Target, a lasso peptide biosynthesis PqqD family chaperone from Pseudomonas: MSEITLSTHLSRVPDLIATEMDGDLVMMSIEKGQYFGIGGIGSRVWTLLETPMSIADLARIILQEYEVDEVTCQADLLTFAQDLLDHGVVRAS

Starting nanobody, numbered sequentially along the chain: QVQLQESGGGLVQAGGSLRLSCAASGSIEIFDSMGWYRQAPGKQREFVAISKKFIREYAGSVKGRFTISRDNAKNTVYLQMNSLEPEDTAVYYCNVNLRGTEYWGQGTQVTVSA

All structures and binding outcomes here were computed, not measured.

## Round 1

The first nanobody variant was Ile28Asp + Lys52Gly + Arg56Lys + Glu57Asp. Ile28, in CDR1, had no stable target contact. In CDR2, Lys52 and Arg56 formed salt bridges with the target's Asp83 and Asp24, respectively, while Glu57 hydrogen-bonded to its His87.

Predicted affinity declined steeply from the starting design, which remained the reference. The variant could not be reliably placed on the target. Losing the positive charge facing Asp83 may have contributed, though four simultaneous substitutions left the cause open.

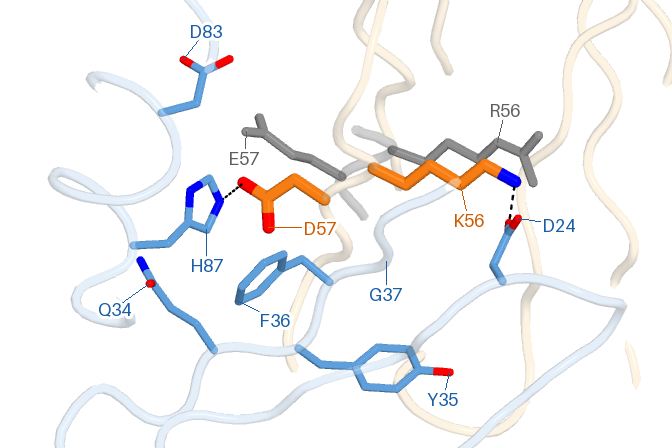
Glu57Asp and Arg56Lys near target Asp24, Asp83 and His87, with old side chains gray, new ones orange and target residues blue. These views use one predicted model apiece and draw its polar contacts as dashes; a bond that most other predictions lack is treated as absent in the text.

## Round 2

Lys52Thr + Tyr58Gln replaced the lysine paired with target Asp83 and a tyrosine whose backbone hydrogen-bonded to that of target Tyr35.

The computed verdict was strongly detrimental, and the pair was dropped. Again, no dependable complex emerged. Threonine is short and neutral, so it cannot reproduce the lysine's salt bridge, a plausible loss shared with round 1.

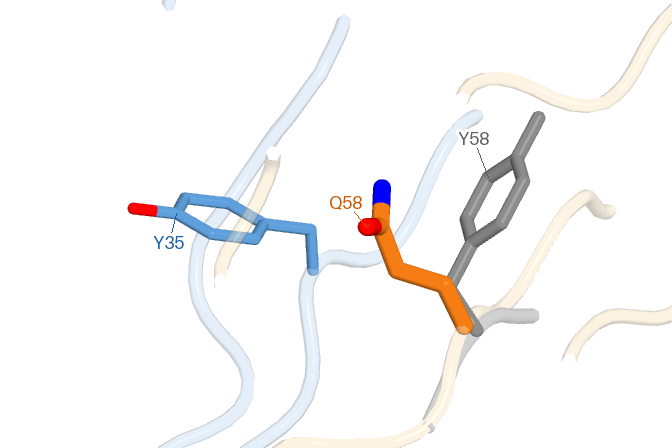
Tyr58Gln beside target Tyr35.

## Round 3

Phe54Trp + Arg99Lys altered CDR2 and CDR3. Phe54 rested against the target's helical residues Ile41, Gly42, Asp76 and Phe80, with a backbone hydrogen bond to its Gly39. Arg99 had no lasting contact.

In simulations, the variant was predicted to bind more favorably, and it became the reference. Trp54 kept all of phenylalanine's contacts and also reached target Leu77, while Lys99 stayed off the interface. The larger ring probably filled this mostly hydrophobic site better, although it was not tested alone.

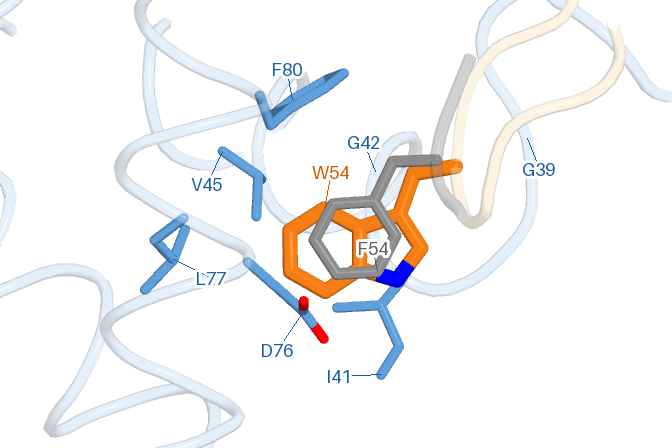
Phe54Trp among target Ile41, Gly42, Asp76, Leu77 and Phe80.

## Round 4

Lys52Ser + Arg56His + Glu57Gln + Tyr58Thr changed four CDR2 residues. Lys52 and Arg56 paired with target Asp83 and Asp24, Glu57 touched target Phe36 and His87, and Tyr58 was backbone-bonded to target Tyr35.

Predicted affinity fell far below the reference, which was retained. The binding arrangement was too uncertain to interpret. Serine and the mostly neutral histidine would give up two salt bridges to an acidic surface, which may explain the drop.

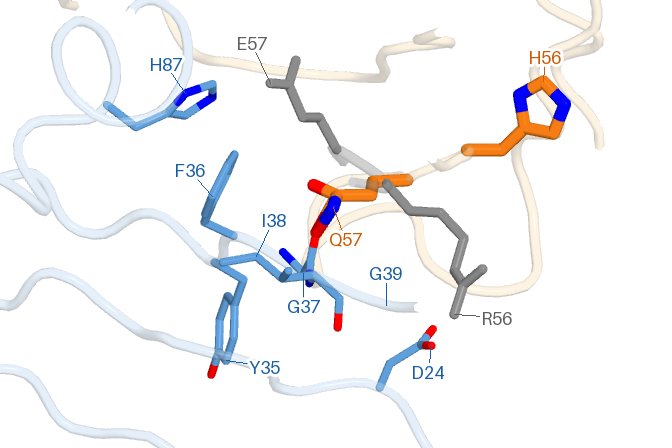
Glu57Gln and Arg56His near target Asp24, Tyr35, Phe36, Gly37 and His87.

## Round 5

Lys52Arg + Glu57Asn exchanged one basic residue for another opposite target Asp83. It also removed a glutamate that sat close to that like charge while contacting target Phe36 and His87.

The pair was predicted to be strongly detrimental and was set aside. Arg52 kept the salt bridge, and Asn57 kept the His87 hydrogen bond but no longer lay against Phe36 or His87. That lost packing may have mattered in this background, but the contacts did not fully explain so large a decline.

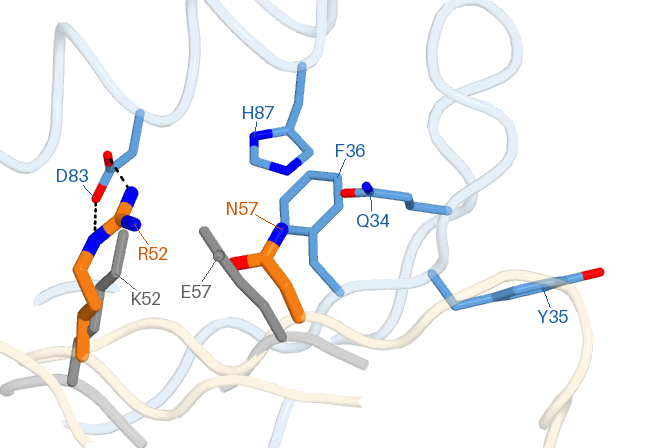
Glu57Asn and Lys52Arg near target Phe36, Asp83 and His87.

## Round 6

Trp54Phe + Arg56Lys changed the ring that reached target Leu77 and the arginine bound to target Asp24 and the Gly37 backbone.

The variant was predicted to bind less favorably, so the reference stood. Lys56 preserved both of arginine's interactions, whereas Phe54 lost Leu77. This agreed with round 3 in suggesting a preference for the larger ring, though a cost from lysine could not be excluded.

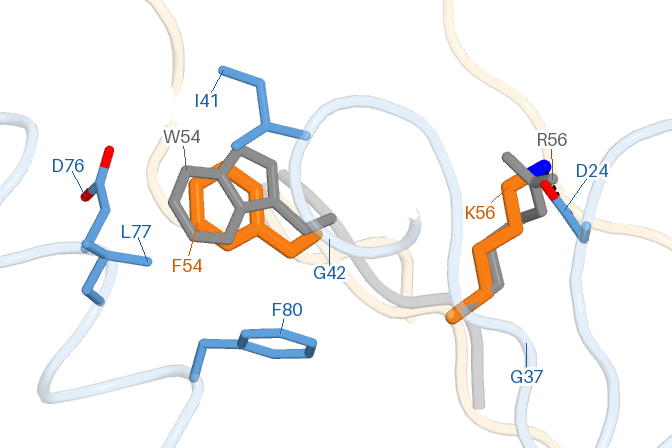
Trp54Phe and Arg56Lys with target Asp24, Gly37, Ile41, Leu77 and Phe80.

## Round 7

Ile55Thr + Glu57Asn + Tyr58Ile + Ala59Leu reworked the later part of CDR2. Ile55 lay against target Phe36, Phe80 and Asp83, and Glu57 contacted target Phe36 and His87 while sitting near Asp83. Tyr58 was backbone-bonded to target Tyr35, and Ala59 grazed target Gly33.

Predicted affinity improved, and all four substitutions entered the reference. Thr55 kept both aromatic contacts and hydrogen-bonded to Asp83. Asn57 hydrogen-bonded to target Gln34 and His87 and touched Phe36. Ile58 kept the backbone bond, while Leu59 brushed Gly33 and Gln34.

Giving Asp83 a hydroxyl partner while removing a nearby negative charge probably helped. Credit belonged to the set, especially since Asn57 had fared poorly in round 5's combination.

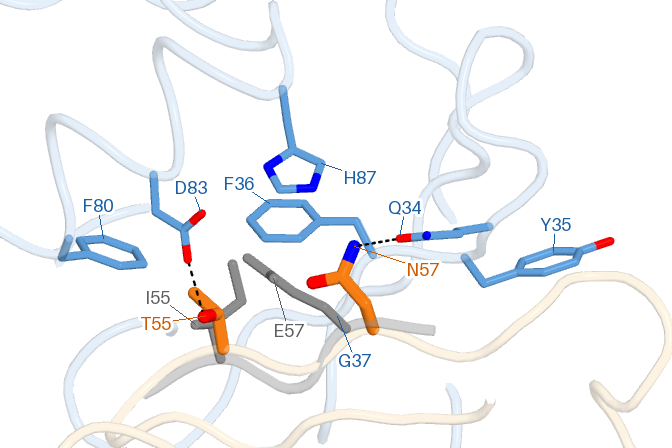
Glu57Asn and Ile55Thr among target Gln34, Phe36, Phe80, Asp83 and His87.

## Round 8

Lys53Asn + Arg56Ile + Ile58Leu + Leu59Ile replaced the salt-bridge partners of target Asp76 and Asp24, along with two residues running beside the target's Gly33 to Tyr35 strand.

The computed effect was heavily detrimental, and nothing was carried forward. No trustworthy binding mode was found. As in round 4, removing two positive charges that faced target aspartates was a likely contributor.

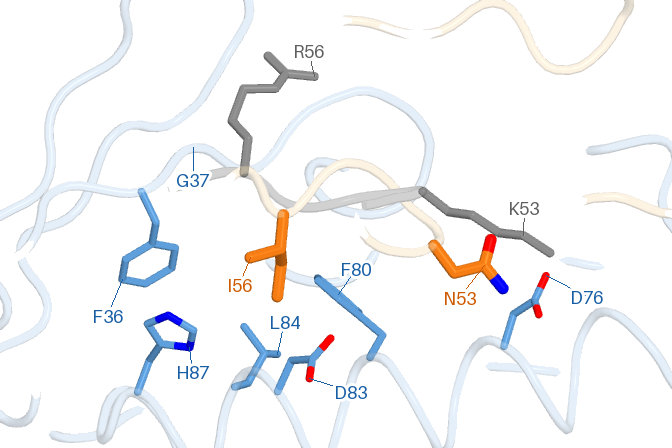
Arg56Ile and Lys53Asn with target Phe36, Gly37, Asp76, Phe80 and Asp83.

## Round 9

Thr55Ser + Leu59Val shortened two side chains. Thr55 touched target Phe36 and Phe80 and hydrogen-bonded to target Asp83, while Leu59 lightly met target Gly33 and Gln34.

In simulations, the variant was predicted to bind less favorably than the reference, and it was discarded. Ser55 kept the hydrogen bond but lost Phe80, and the nanobody's Asn57 lost Phe36. Val59 made the same light contacts as leucine. Threonine's methyl group may help the loop fit against the aromatic rings, though valine could have shared the cost.

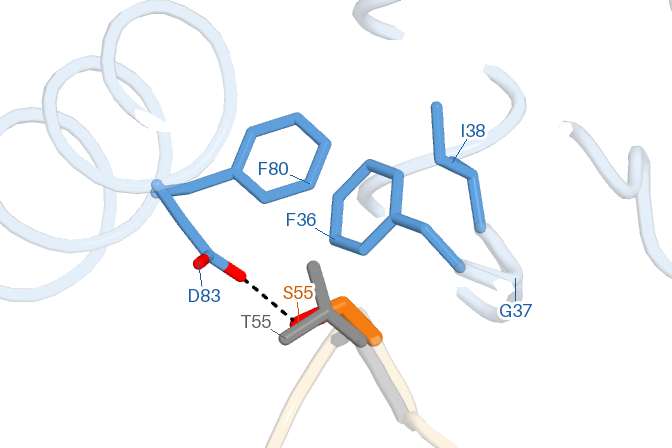
Thr55Ser beside target Phe36, Phe80 and Asp83.

## Round 10

Asn57Asp + Ile58Tyr changed the amide that contacted target Gln34, Phe36 and His87, and the residue backbone-bonded to target Tyr35.

Predicted affinity dropped sharply, leaving the reference in place. Asp57 retained only the His87 hydrogen bond, while Tyr58 kept the backbone bond. Aspartate lacks asparagine's side-chain hydrogen-bond donor and returns negative charge to the vicinity of target Asp83, either of which could have hurt.

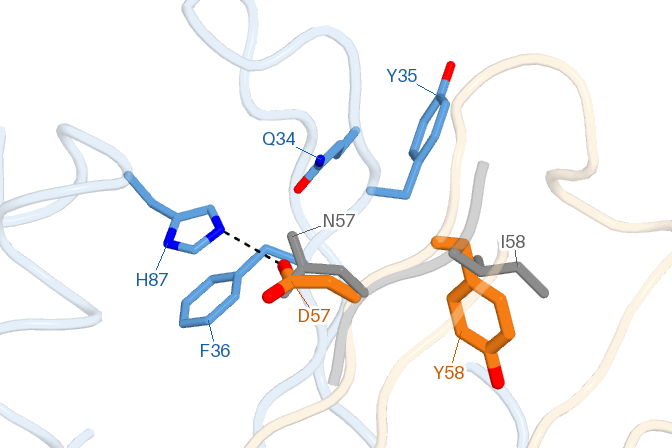
Asn57Asp and Ile58Tyr near target Gln34, Tyr35, Phe36 and His87.

## Round 11

Ile58Gly + Leu59Ile altered the residue paired with the backbone of target Tyr35 and its neighbor, which skimmed target Gly33 and Gln34.

The prediction was strongly detrimental, and the pair was not kept. The complex had no well-defined arrangement. Glycine can still form backbone hydrogen bonds, but its flexibility may have loosened the extended shape needed to pair with a strand.

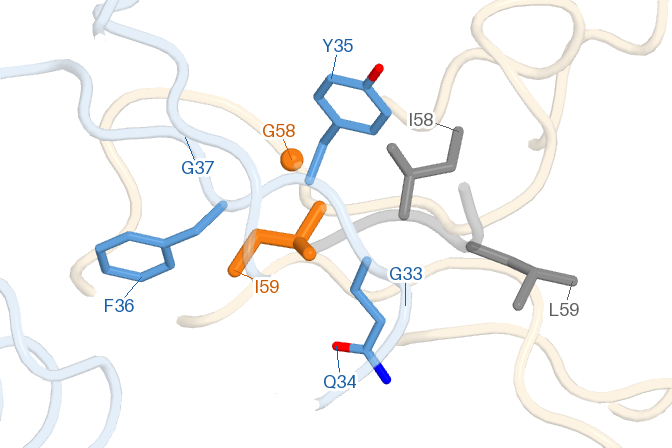
Ile58Gly and Leu59Ile laid onto the earlier design's pose beside target Gly33 to Gly37.

## Round 12

Thr55Ile + Ile58Tyr restored two starting residues. Thr55 had contacted target Phe36, Phe80 and Asp83, and Ile58 the backbone of target Tyr35.

The variant was predicted to bind far less favorably, and the reference was unchanged. Ile55 touched the same three residues but could not hydrogen-bond to Asp83, and Tyr58 kept the backbone bond. Elsewhere in the nanobody, Asn57 lost its bond to target Gln34, and Lys53 gained packing against target Asp76. Round 7's gain thus seemed to depend on Thr55, Ile58 or both.

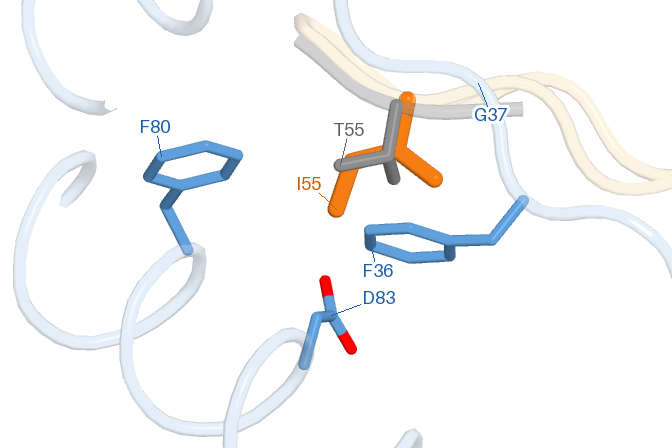
Thr55Ile beside target Phe36, Phe80 and Asp83.

## Round 13

Thr55Ser + Leu59Phe changed the threonine touching target Phe36, Phe80 and Asp83, and the leucine grazing target Gly33 and Gln34.

Predicted affinity showed a large decline, so neither substitution was adopted. Both new residues kept their predecessors' contacts. The nanobody's Asn57 lost target Phe36, while its Lys53 settled against target Asp76. This variant differed from round 9's only at position 59, suggesting that phenylalanine suited it less than valine, for reasons the contacts did not reveal.

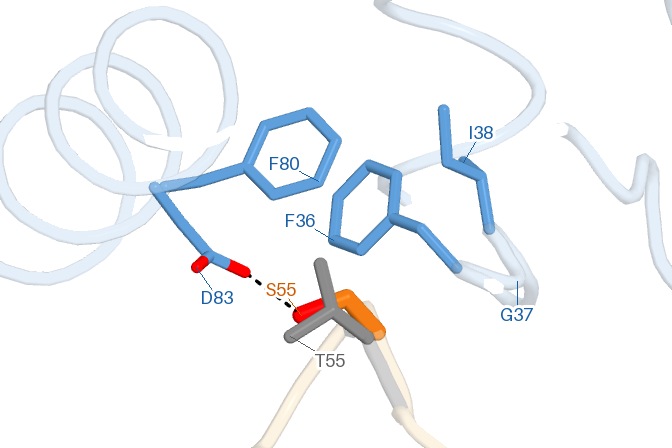
Thr55Ser with target Phe36, Gly37, Ile38, Phe80 and Asp83.

## Round 14

Asn57Tyr + Leu59Phe put aromatic rings in place of the amide bonded to target Gln34 and His87 and the leucine brushing target Gly33 and Gln34.

The computed verdict was severely detrimental, and the reference held. Tyr57 lay against target Phe36 and His87 and hydrogen-bonded to target Asp83, but both of asparagine's hydrogen bonds were gone. Phe59 only grazed Gly33. The lost bonds may have mattered, although Phe59 had already accompanied a large drop.

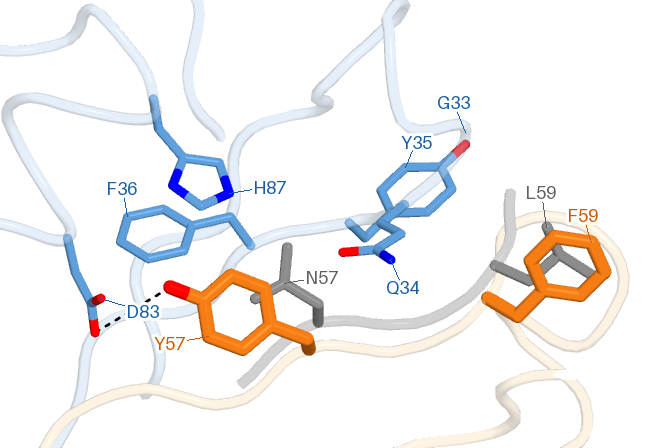
Asn57Tyr and Leu59Phe near target Gly33, Gln34, Phe36, Asp83 and His87.

## Round 15

Lys53Leu + Leu59Val replaced the lysine paired with target Asp76 and the leucine lightly touching target Gly33 and Gln34.

In simulations, predicted binding was less favorable than for the reference, which stayed. Leu53 rested against Asp76 without a salt bridge, and Val59 kept the light contacts. A hydrocarbon is probably a poorer partner for that carboxylate, though Val59 also appeared in round 9's decline.

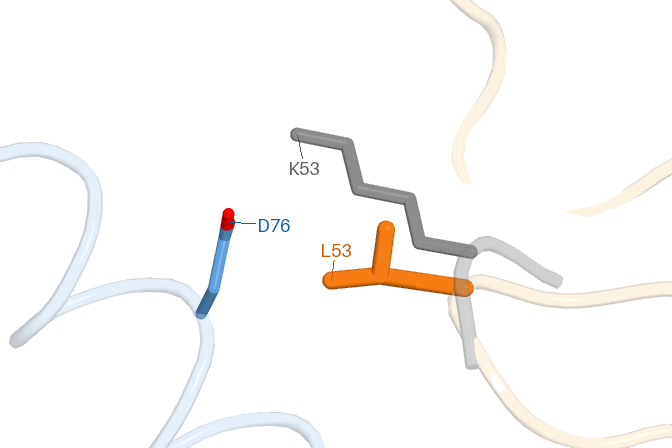
Lys53Leu beside target Asp76.

## Round 16

The next variant was Trp54Arg + Thr55Phe + Ile58Leu + Leu59Arg. Trp54 occupied the target's site around Ile41, Leu77 and Phe80, and Thr55 hydrogen-bonded to its Asp83. Ile58 and Leu59 ran along its Gly33 to Tyr35 strand.

Predicted affinity fell steeply, and the set was rejected. No reliable complex was obtained. Putting a charge into the hydrophobic site and a bulky ring in threonine's place could each have disrupted the fit.

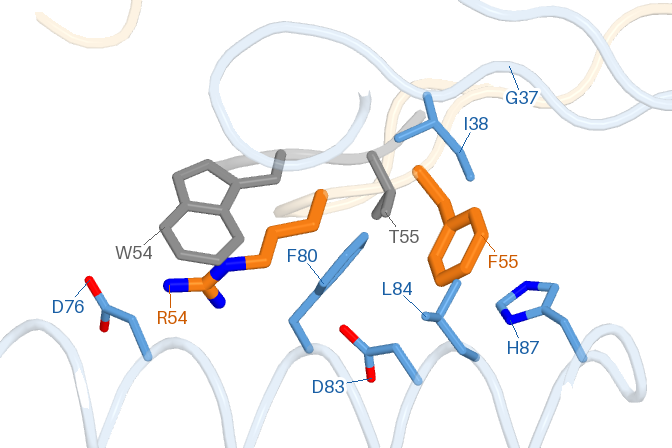
Trp54Arg and Thr55Phe near target Asp76, Phe80, Asp83 and His87.

## Round 17

Ile28Asp + Lys52Arg changed a CDR1 residue without stable target contact and the lysine paired with target Asp83.

The computed effect was beneficial, and both substitutions joined the reference. Arg52 kept the salt bridge and also lay against Asp83, while Asp28 stayed off the interface. The broad guanidinium group may have fitted the aspartate better, but its contribution was not isolated. Both substitutions had appeared in unfavorable combinations, in rounds 1 and 5, so their company evidently mattered.

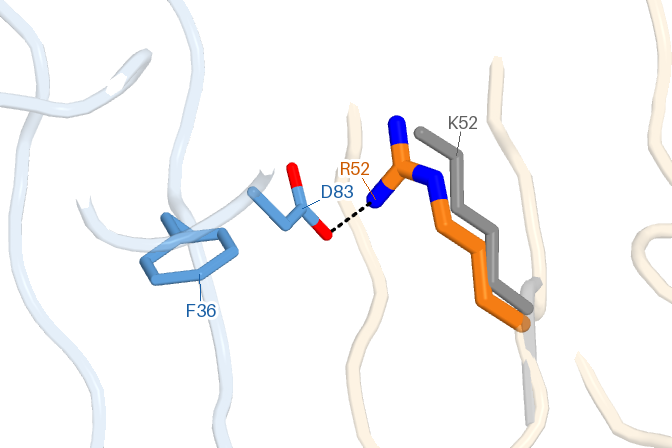
Lys52Arg near target Phe36 and Asp83.

## What the predictions favor

Round 17 gave the best design overall, with a confidently modelled interface and much better predicted binding than the start. It carried Ile28Asp + Lys52Arg + Phe54Trp + Ile55Thr + Glu57Asn + Tyr58Ile + Ala59Leu + Arg99Lys.

Final nanobody: QVQLQESGGGLVQAGGSLRLSCAASGSDEIFDSMGWYRQAPGKQREFVAISRKWTRNILGSVKGRFTISRDNAKNTVYLQMNSLEPEDTAVYYCNVNLKGTEYWGQGTQVTVSA

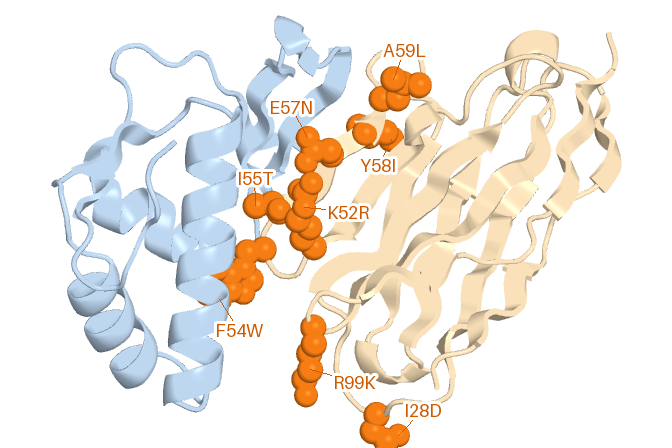
The final complex, target pale blue and nanobody pale orange, with side chains that differ from the start as orange spheres.

CDR2 carried the interface, supported by framework residues Phe47, Gly60 and Lys63 at the target's Gln34, Gly33 and Tyr35, respectively. The predictions favored basic side chains at nanobody positions 52, 53 and 56, facing target Asp83, Asp76 and Asp24. They also favored a large aromatic, tryptophan, at 54 for the site around target Ile41, Leu77 and Phe80.

Position 55 did best with threonine, which combined aromatic contacts with a hydrogen bond to target Asp83. Position 57 did best with a neutral amide reaching target Gln34 and His87. Isoleucine at 58 and leucine at 59 accompanied the best predictions, with the backbones of 56, 58 and 60 pairing along the target strand.

The predictions argued against removing the three positive charges, or placing a charge at 54, an acid at 57, glycine at 58 or phenylalanine at 59. Since every round combined substitutions, these preferences were best supported as a set.